# Designing a minibinder against YoeB

The target is the putative mRNA interferase YoeB from Longimicrobium.

Target sequence: MEKKPGRTRSGEDAAESPVIDRALIEKRFRMDLLFWISTEPRTALRILKLVEEVIRTPFHGQGKPEALRHDQRGVWARRITEEHRLTYYFVSRQICFAAARYHYR

Starting binder: EEEEEEVKEVKKGVEKLFKKAKGKISPPKIKALKKEFKKTYKEYKKGKISSNELNILYLRIIKKVLKILE

Folding the sequences together gives this model.
Amino acid sequence: MEKKPGRTRSGEDAAESPVIDRALIEKRFRMDLLFWISTEPRTALRILKLVEEVIRTPFHGQGKPEALRHDQRGVWARRITEEHRLTYYFVSRQICFAAARYHYR
Amino acid sequence: EEEEEEVKEVKKGVEKLFKKAKGKISPPKIKALKKEFKKTYKEYKKGKISSNELNILYLRIIKKVLKILE
């Protein structure tokens, strides 16, 4: 037992946030990410750090997680920059990454 | 077929990133990352992992390269 009391090391993850069985990426997200890899790699790295954090803790963390409203109800966003957002949503126990460029809407 | 084409698009992105990283990452580190990349694609081709799993694993490889280049 290392830092915190618990049964096993794997049990710690289940106690903090919803269990996400897997993550999916949509075509728009792939295109956006490839755009950033070729044009501004630092932004691509920030996007990928946010993706990992979203998988671990979908509703809290960096980039001011926000539940969108109205015609985008059910979609969440994190700020990549002032102009750009990482958007994602849930289907069953899967996180789906939808976009990583421009503002939502 | 369309799924295979989408996988190839992400794969090309990784390959382009490795080319950009040449000379900027130590030879042992880039060799290890290329080995992981090739193994991941082989597992997909053998049907051991899905295209979605392959894409997620590719994202992890991209992140590792970008972090070293940071």

All structures and outcomes here are computed predictions, not measurements.

## The binder's first and third helices

Binder Ile56, in the third helix, rests against target Ala23. Is Ile56→Leu a gain or a loss for binding?

A predicted gain, and this variant becomes the working design. Leu56 still meets target Ala23, whose backbone gains a hydrogen bond from binder Asn52. Leucine's different branching may let the helix settle better.

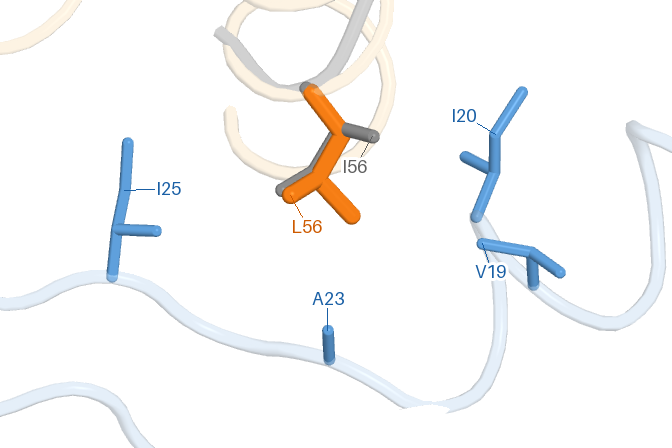
Ile56→Leu near target Val19, Ile20, Ala23 and Ile25, with the old side chain gray, the new one orange and target residues blue. Here and below, any dashes link polar atoms that lie close in one sampled model; only those that persist from model to model count as bonds in the text.

In the first helix, binder Glu9 forms a salt bridge with target Arg30. What would Glu9→Phe do to engagement?

It is expected to weaken it. Phe9 lies against target Arg30, Met31 and Leu34, but this packing apparently fails to repay the lost charge pair.

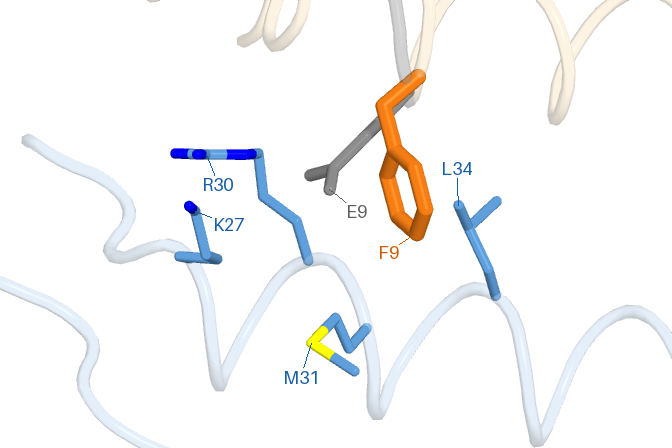
Glu9→Phe beside target Lys27, Arg30, Met31 and Leu34.

Binder Asn52 touches target Leu24 and hydrogen-bonds to the backbone on either side of it; binder Lys11 has no steady contact. Would Lys11→Leu with Asn52→Asp impair recognition?

Yes, severely, in the prediction. Leu11 finds no partner, and Asp52 keeps target Leu24 but loses both hydrogen bonds. Aspartate lacks asparagine's donor group, a plausible cause, though neither swap is tested alone.

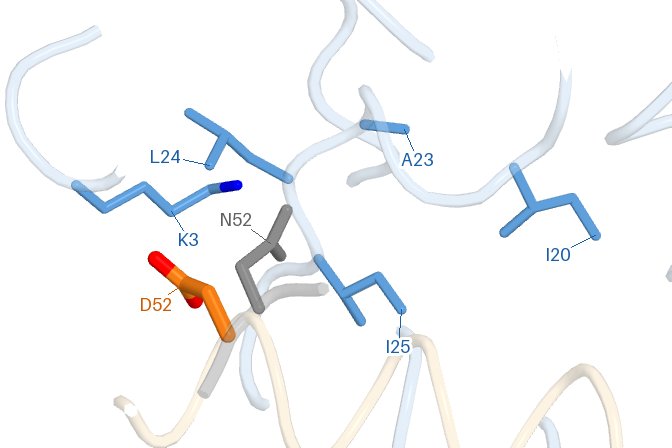
Asn52→Asp beside target Ala23, Leu24 and Ile25.

Binder Glu9 pairs with target Arg30, and binder Leu66 covers target Ala44 and Leu45. With Glu9→Gln and Leu66→Ile, does the binder hold on any differently?

Its modelled hold is much weaker. Gln9 only grazes the target, while Ile66 trades target Ala44 for Pro41. Lost charge, altered shape or both could be responsible.

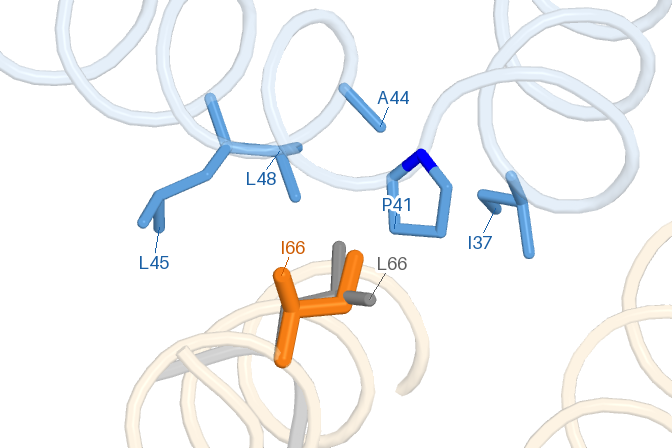
Leu66→Ile among target Pro41, Ala44 and Leu45.

## Around the target's Leu48 and Glu52

Binder Lys63 lies along target Leu48 and Glu52, forming a salt bridge with the latter. Does Lys63→Leu help or hurt binding?

It is predicted to hurt greatly. Leu63 keeps only target Leu48, and binder Asn55 loses target Ile25. In this setting, gains elsewhere, including a salt bridge from binder Glu70 to target Lys49, seem insufficient to compensate.

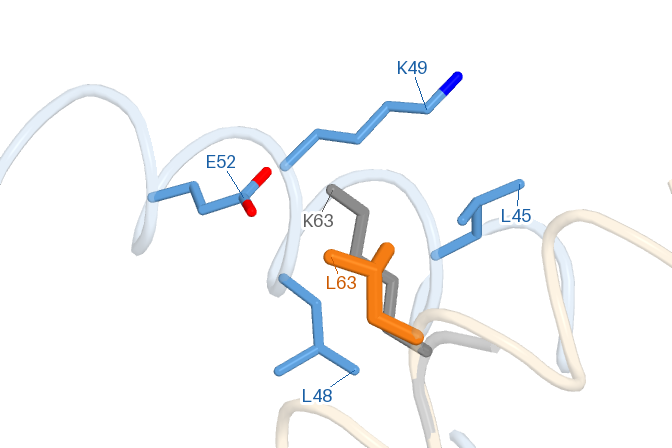
Lys63→Leu near target Leu48, Lys49 and Glu52.

Binder Arg60 brushes target Glu52, and the binder's terminal Glu70 touches target Leu45. How would Arg60→Asn with Glu70→Asn affect engagement?

Computed engagement falls sharply. Asn70 adds target Arg42, but Asn60 has no lasting contact and binder Lys63 packs less against target Glu52. Removing a positive charge near that glutamate may contribute.

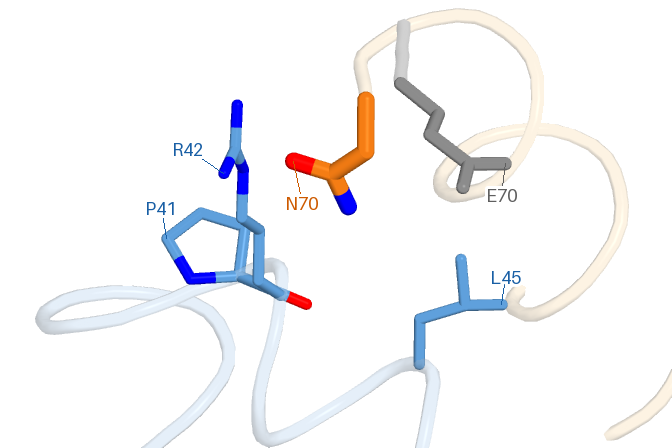
Glu70→Asn near target Pro41, Arg42 and Leu45.

Binder Gly13 skims target Leu34, binder Lys20 hydrogen-bonds to the backbone of target Ser38, and binder Leu59 nestles among target Ile25, Phe29, Leu33 and Leu48. Would Gly13→Phe, Lys20→Pro and Leu59→Asn together impair recognition?

Yes, the prediction is far worse, and the binder cannot be placed reliably, so its new contacts are unknown. Added bulk, a proline within a helix and a polar group in a hydrophobic patch are all possible causes.

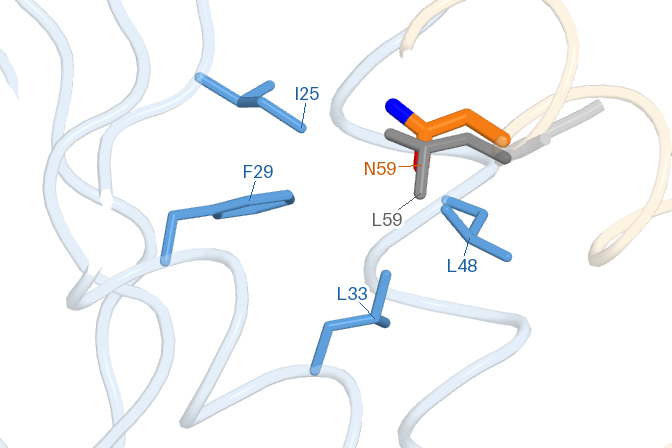
Leu59→Asn, laid onto the earlier design's pose, with target Ile25, Phe29, Leu33 and Leu48.

Binder Glu9 and Lys63 pair with target Arg30 and Glu52 respectively, and binder Glu70 meets target Leu45. Do Glu9→Ala, Lys63→Ile and Glu70→Val change the binder's hold?

Yes, it is predicted to loosen greatly. Ala9 hardly reaches target Leu34, Ile63 touches target Leu48 and Glu52, and Val70 meets target Pro41, Arg42 and Leu45. The extra packing probably cannot offset losing both salt bridges.

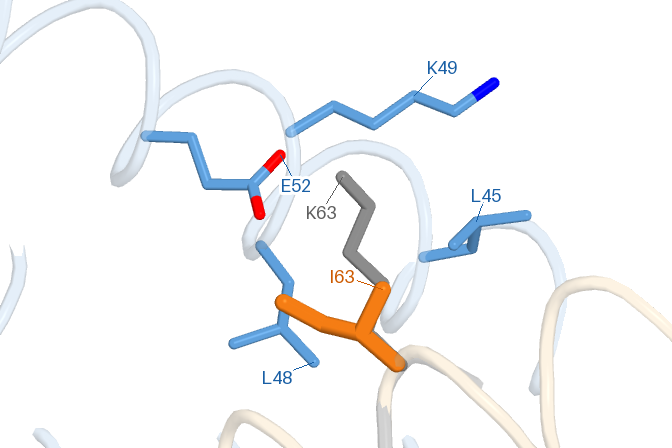
Lys63→Ile near target Leu45, Leu48 and Glu52.

## The binder's second helix

Binder Thr40 and Lys42 make no regular contact with the target. Is Thr40→Ala with Lys42→Glu a gain or a loss?

A predicted gain, and both swaps join the working design. Neither new residue engages the target, so the contacts do not explain it.

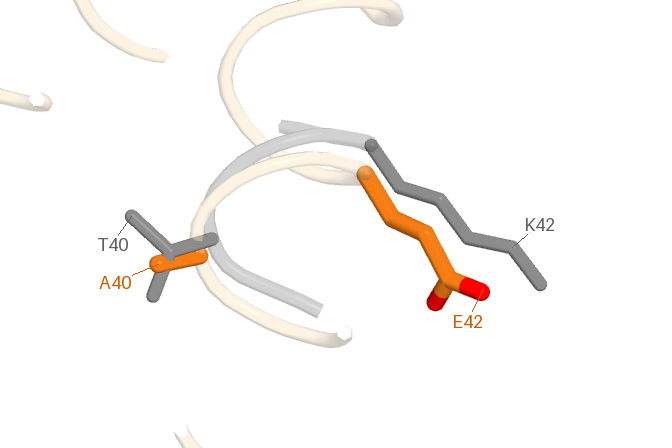
Thr40→Ala and Lys42→Glu, with no target residue close enough to draw.

Binder Ala32 likewise lacks a target partner. What follows for engagement from Ala32→Lys?

Essentially no change is predicted, and the swap is not kept. Lys32 also makes no steady contact, which probably explains the result.

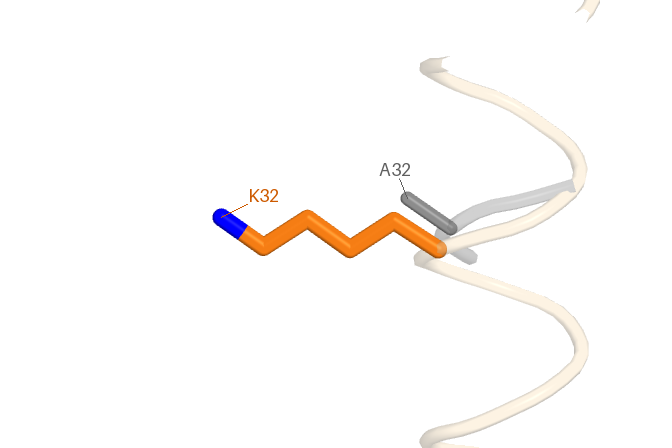
Ala32→Lys, with no target residue close enough to draw.

## The target's hydrophobic patch and its rim

Binder Ile62 sits against target Ile37 and Leu48. Is it true that Ile62→Gln would impair recognition?

True, and the predicted loss is large. Gln62 only skims target Leu33, Ile37 and Leu48. This working design seems to depend on nonpolar packing here, which an amide supplies poorly.

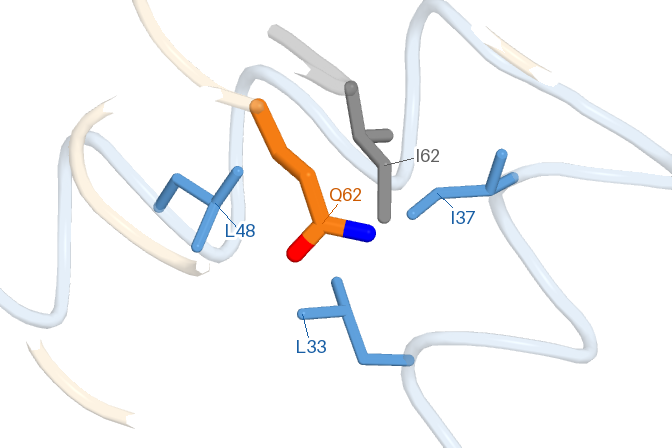
Ile62→Gln facing target Leu33, Ile37 and Leu48.

Binder Leu56 touches target Ala23, while binder Leu59 contacts target Ile25, Phe29, Leu33 and Leu48. Would Leu56→Phe with Leu59→Ile alter the hold?

Yes, the modelled hold is far poorer. Phe56 adds target Leu24, Ile25 and Phe97, but Ile59 loses target Phe29. Fit may matter more than added contact, though either swap could be at fault.

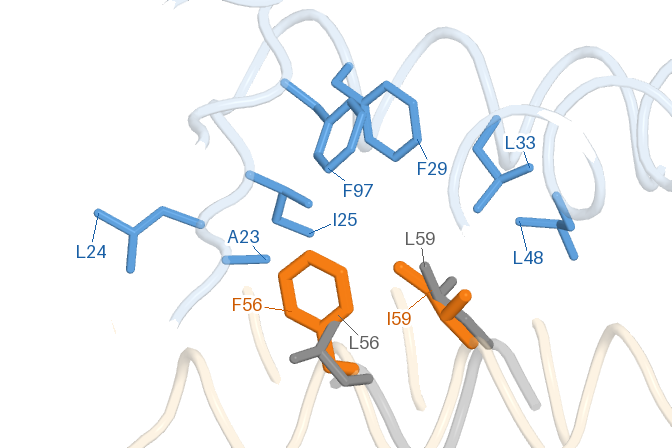
Leu56→Phe and Leu59→Ile near target Ala23, Ile25, Phe29 and Phe97.

Binder Lys20 now grazes target Ile37 and Ser38, binder Leu57 has no steady contact, and binder Lys63 touches target Leu48 and pairs with target Glu52. Are Lys20→Met, Leu57→Arg and Lys63→Leu together a gain or a loss?

A computed gain, and all three enter the working design. Met20 reaches target Pro41, Arg57 has no target partner, and Leu63 lies against target Leu48 and Glu52 without the salt bridge. Since Lys63→Leu alone fares badly earlier, its effect apparently depends on the surrounding sequence.

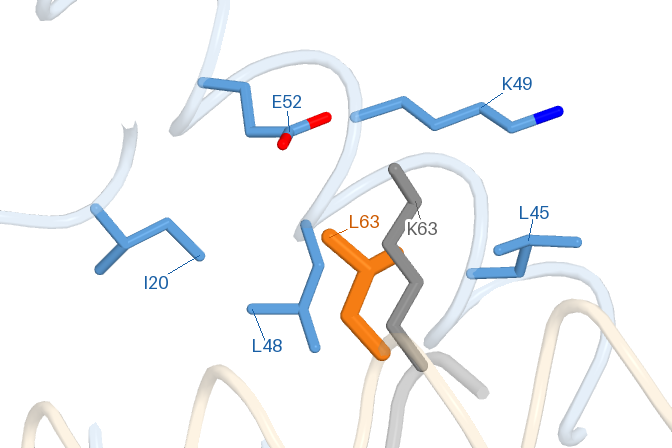
Lys63→Leu near target Ile20, Leu48 and Glu52.

Binder Lys67 lightly touches target Leu45, Lys49 and Glu52. What would Lys67→Arg mean for engagement?

Little change is expected, so lysine stays. Arg67 forms a salt bridge with target Glu52, perhaps too exposed to water to add much.

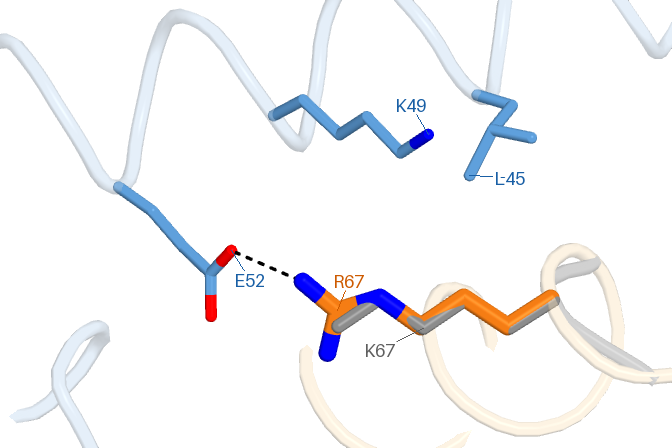
Lys67→Arg near target Leu45, Lys49 and Glu52.

## Along the target's Arg30 helix

Binder Glu9 now lies against target Arg30, Met31 and Leu34, retaining its salt bridge. Would Glu9→Ile impair recognition?

No, predicted recognition stays about level, and the swap is not adopted. Ile9 keeps those neighbors and adds target Lys27. Binder Glu6 takes over the salt bridge to target Arg30, which may cushion the change.

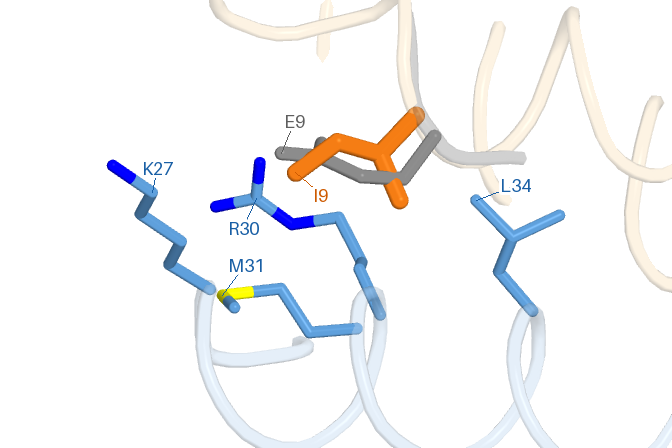
Glu9→Ile beside target Lys27, Arg30, Met31 and Leu34.

Binder Lys16 meets target Leu34 and Ser38, and binder Ile62 meets target Ile37 and Leu48. With Lys16→Trp and Ile62→Met, is the hold any different?

Yes, it is computed to weaken. Trp16 trades target Leu34 for Ile37, and Met62 adds target Leu33. Binder Lys12, Met20 and Leu56 each lose a contact, suggesting that the new side chains disturb the wider fit.

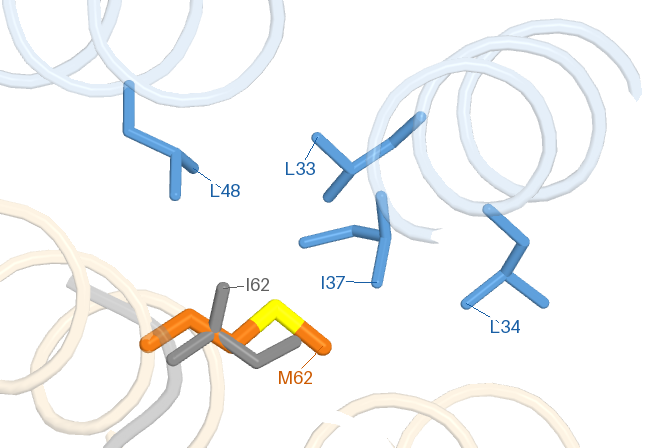
Ile62→Met among target Leu33, Leu34, Ile37 and Leu48.

Binder Glu9 still pairs with target Arg30, and binder Leu56 touches target Asp21 and Ala23. Does Glu9→Met with Leu56→Met help or hurt binding?

A large loss is predicted. Met9 meets target Lys27, Arg30 and Met31, while Met56 keeps only target Ala23. Binder Glu6 again takes over the salt bridge, but loses its backbone hydrogen bond. Binder positions 9 and 16 both leave target Leu34, which may contribute.

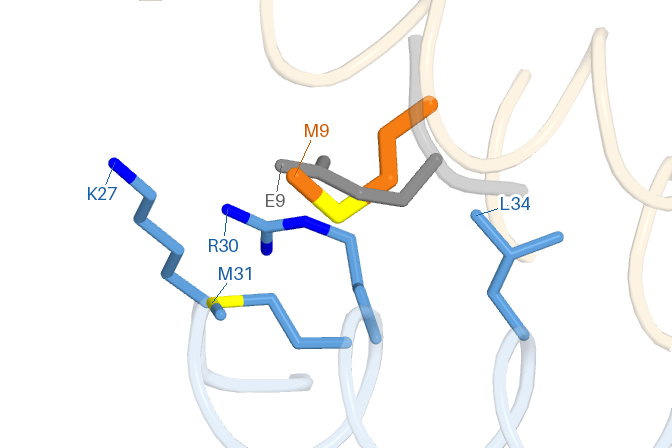
Glu9→Met beside target Lys27, Arg30, Met31 and Leu34.

Binder Ile62 still rests on target Ile37 and Leu48. Would Ile62→Gln impair recognition in the present working design?

No, modelled recognition is about the same, and isoleucine stays. Gln62 loses target Leu48 but this time sits against target Ile37. The swaps adopted at binder positions 20, 57 and 63 may make this site more forgiving.

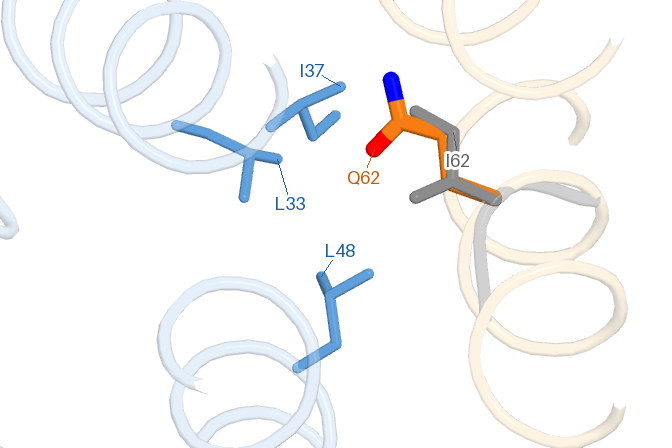
Ile62→Gln facing target Leu33, Ile37 and Leu48.

Binder Val10 touches target Arg30, binder Asn55 touches target Ile25, and binder Leu59 meets target Ile20 and Ile25. How would Val10→Tyr, Asn55→Asp and Leu59→Val affect engagement?

Predicted engagement is much weaker. Tyr10 adds target Leu34, and Asp55 gains a salt bridge to target Arg30 as binder Glu9 loses its own. Val59 scarcely reaches the target, so its shorter side chain is one plausible cause.

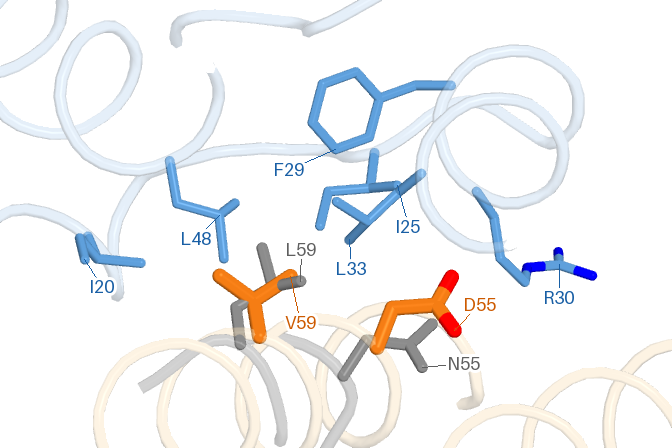
Leu59→Val and Asn55→Asp near target Ile20, Ile25, Arg30 and Leu48.

## The whole interface

The best design carries Lys20→Met, Thr40→Ala, Lys42→Glu, Ile56→Leu, Leu57→Arg and Lys63→Leu. It is predicted to bind far better than the start, with a confidently modelled interface.

Final binder: EEEEEEVKEVKKGVEKLFKMAKGKISPPKIKALKKEFKKAYEEYKKGKISSNELNLRYLRIILKVLKILE

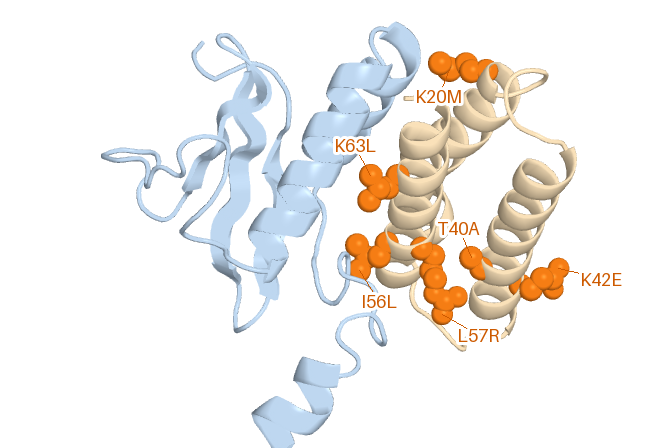
The final complex, with the target pale blue, the binder pale orange and side chains that differ from the start as orange spheres.

The predictions favor a leucine-rich face on the binder's third helix: Leu56 on target Ala23, Leu59 on target Ile20 and Ile25, and Leu66 on target Pro41, Ala44 and Leu45. Binder Ile62 and Leu63 cover target Leu48, though context decides whether position 62 tolerates glutamine and whether position 63 can give up lysine.

Around this face, they favor polar anchors: binder Asn52 and Arg60 hydrogen-bonding to the target's backbone, and an acidic side chain at binder position 9 or 6 paired with target Arg30. Binder Lys16, Leu17 and Met20 extend the packing from target Leu34 to Pro41.

They disfavor variants that replace binder Leu59, put aspartate at position 52, add aromatic bulk at the interface or give up both salt bridges at positions 9 and 63. Most of these warnings come from combined swaps, so they apply more firmly to the combinations than to any single residue.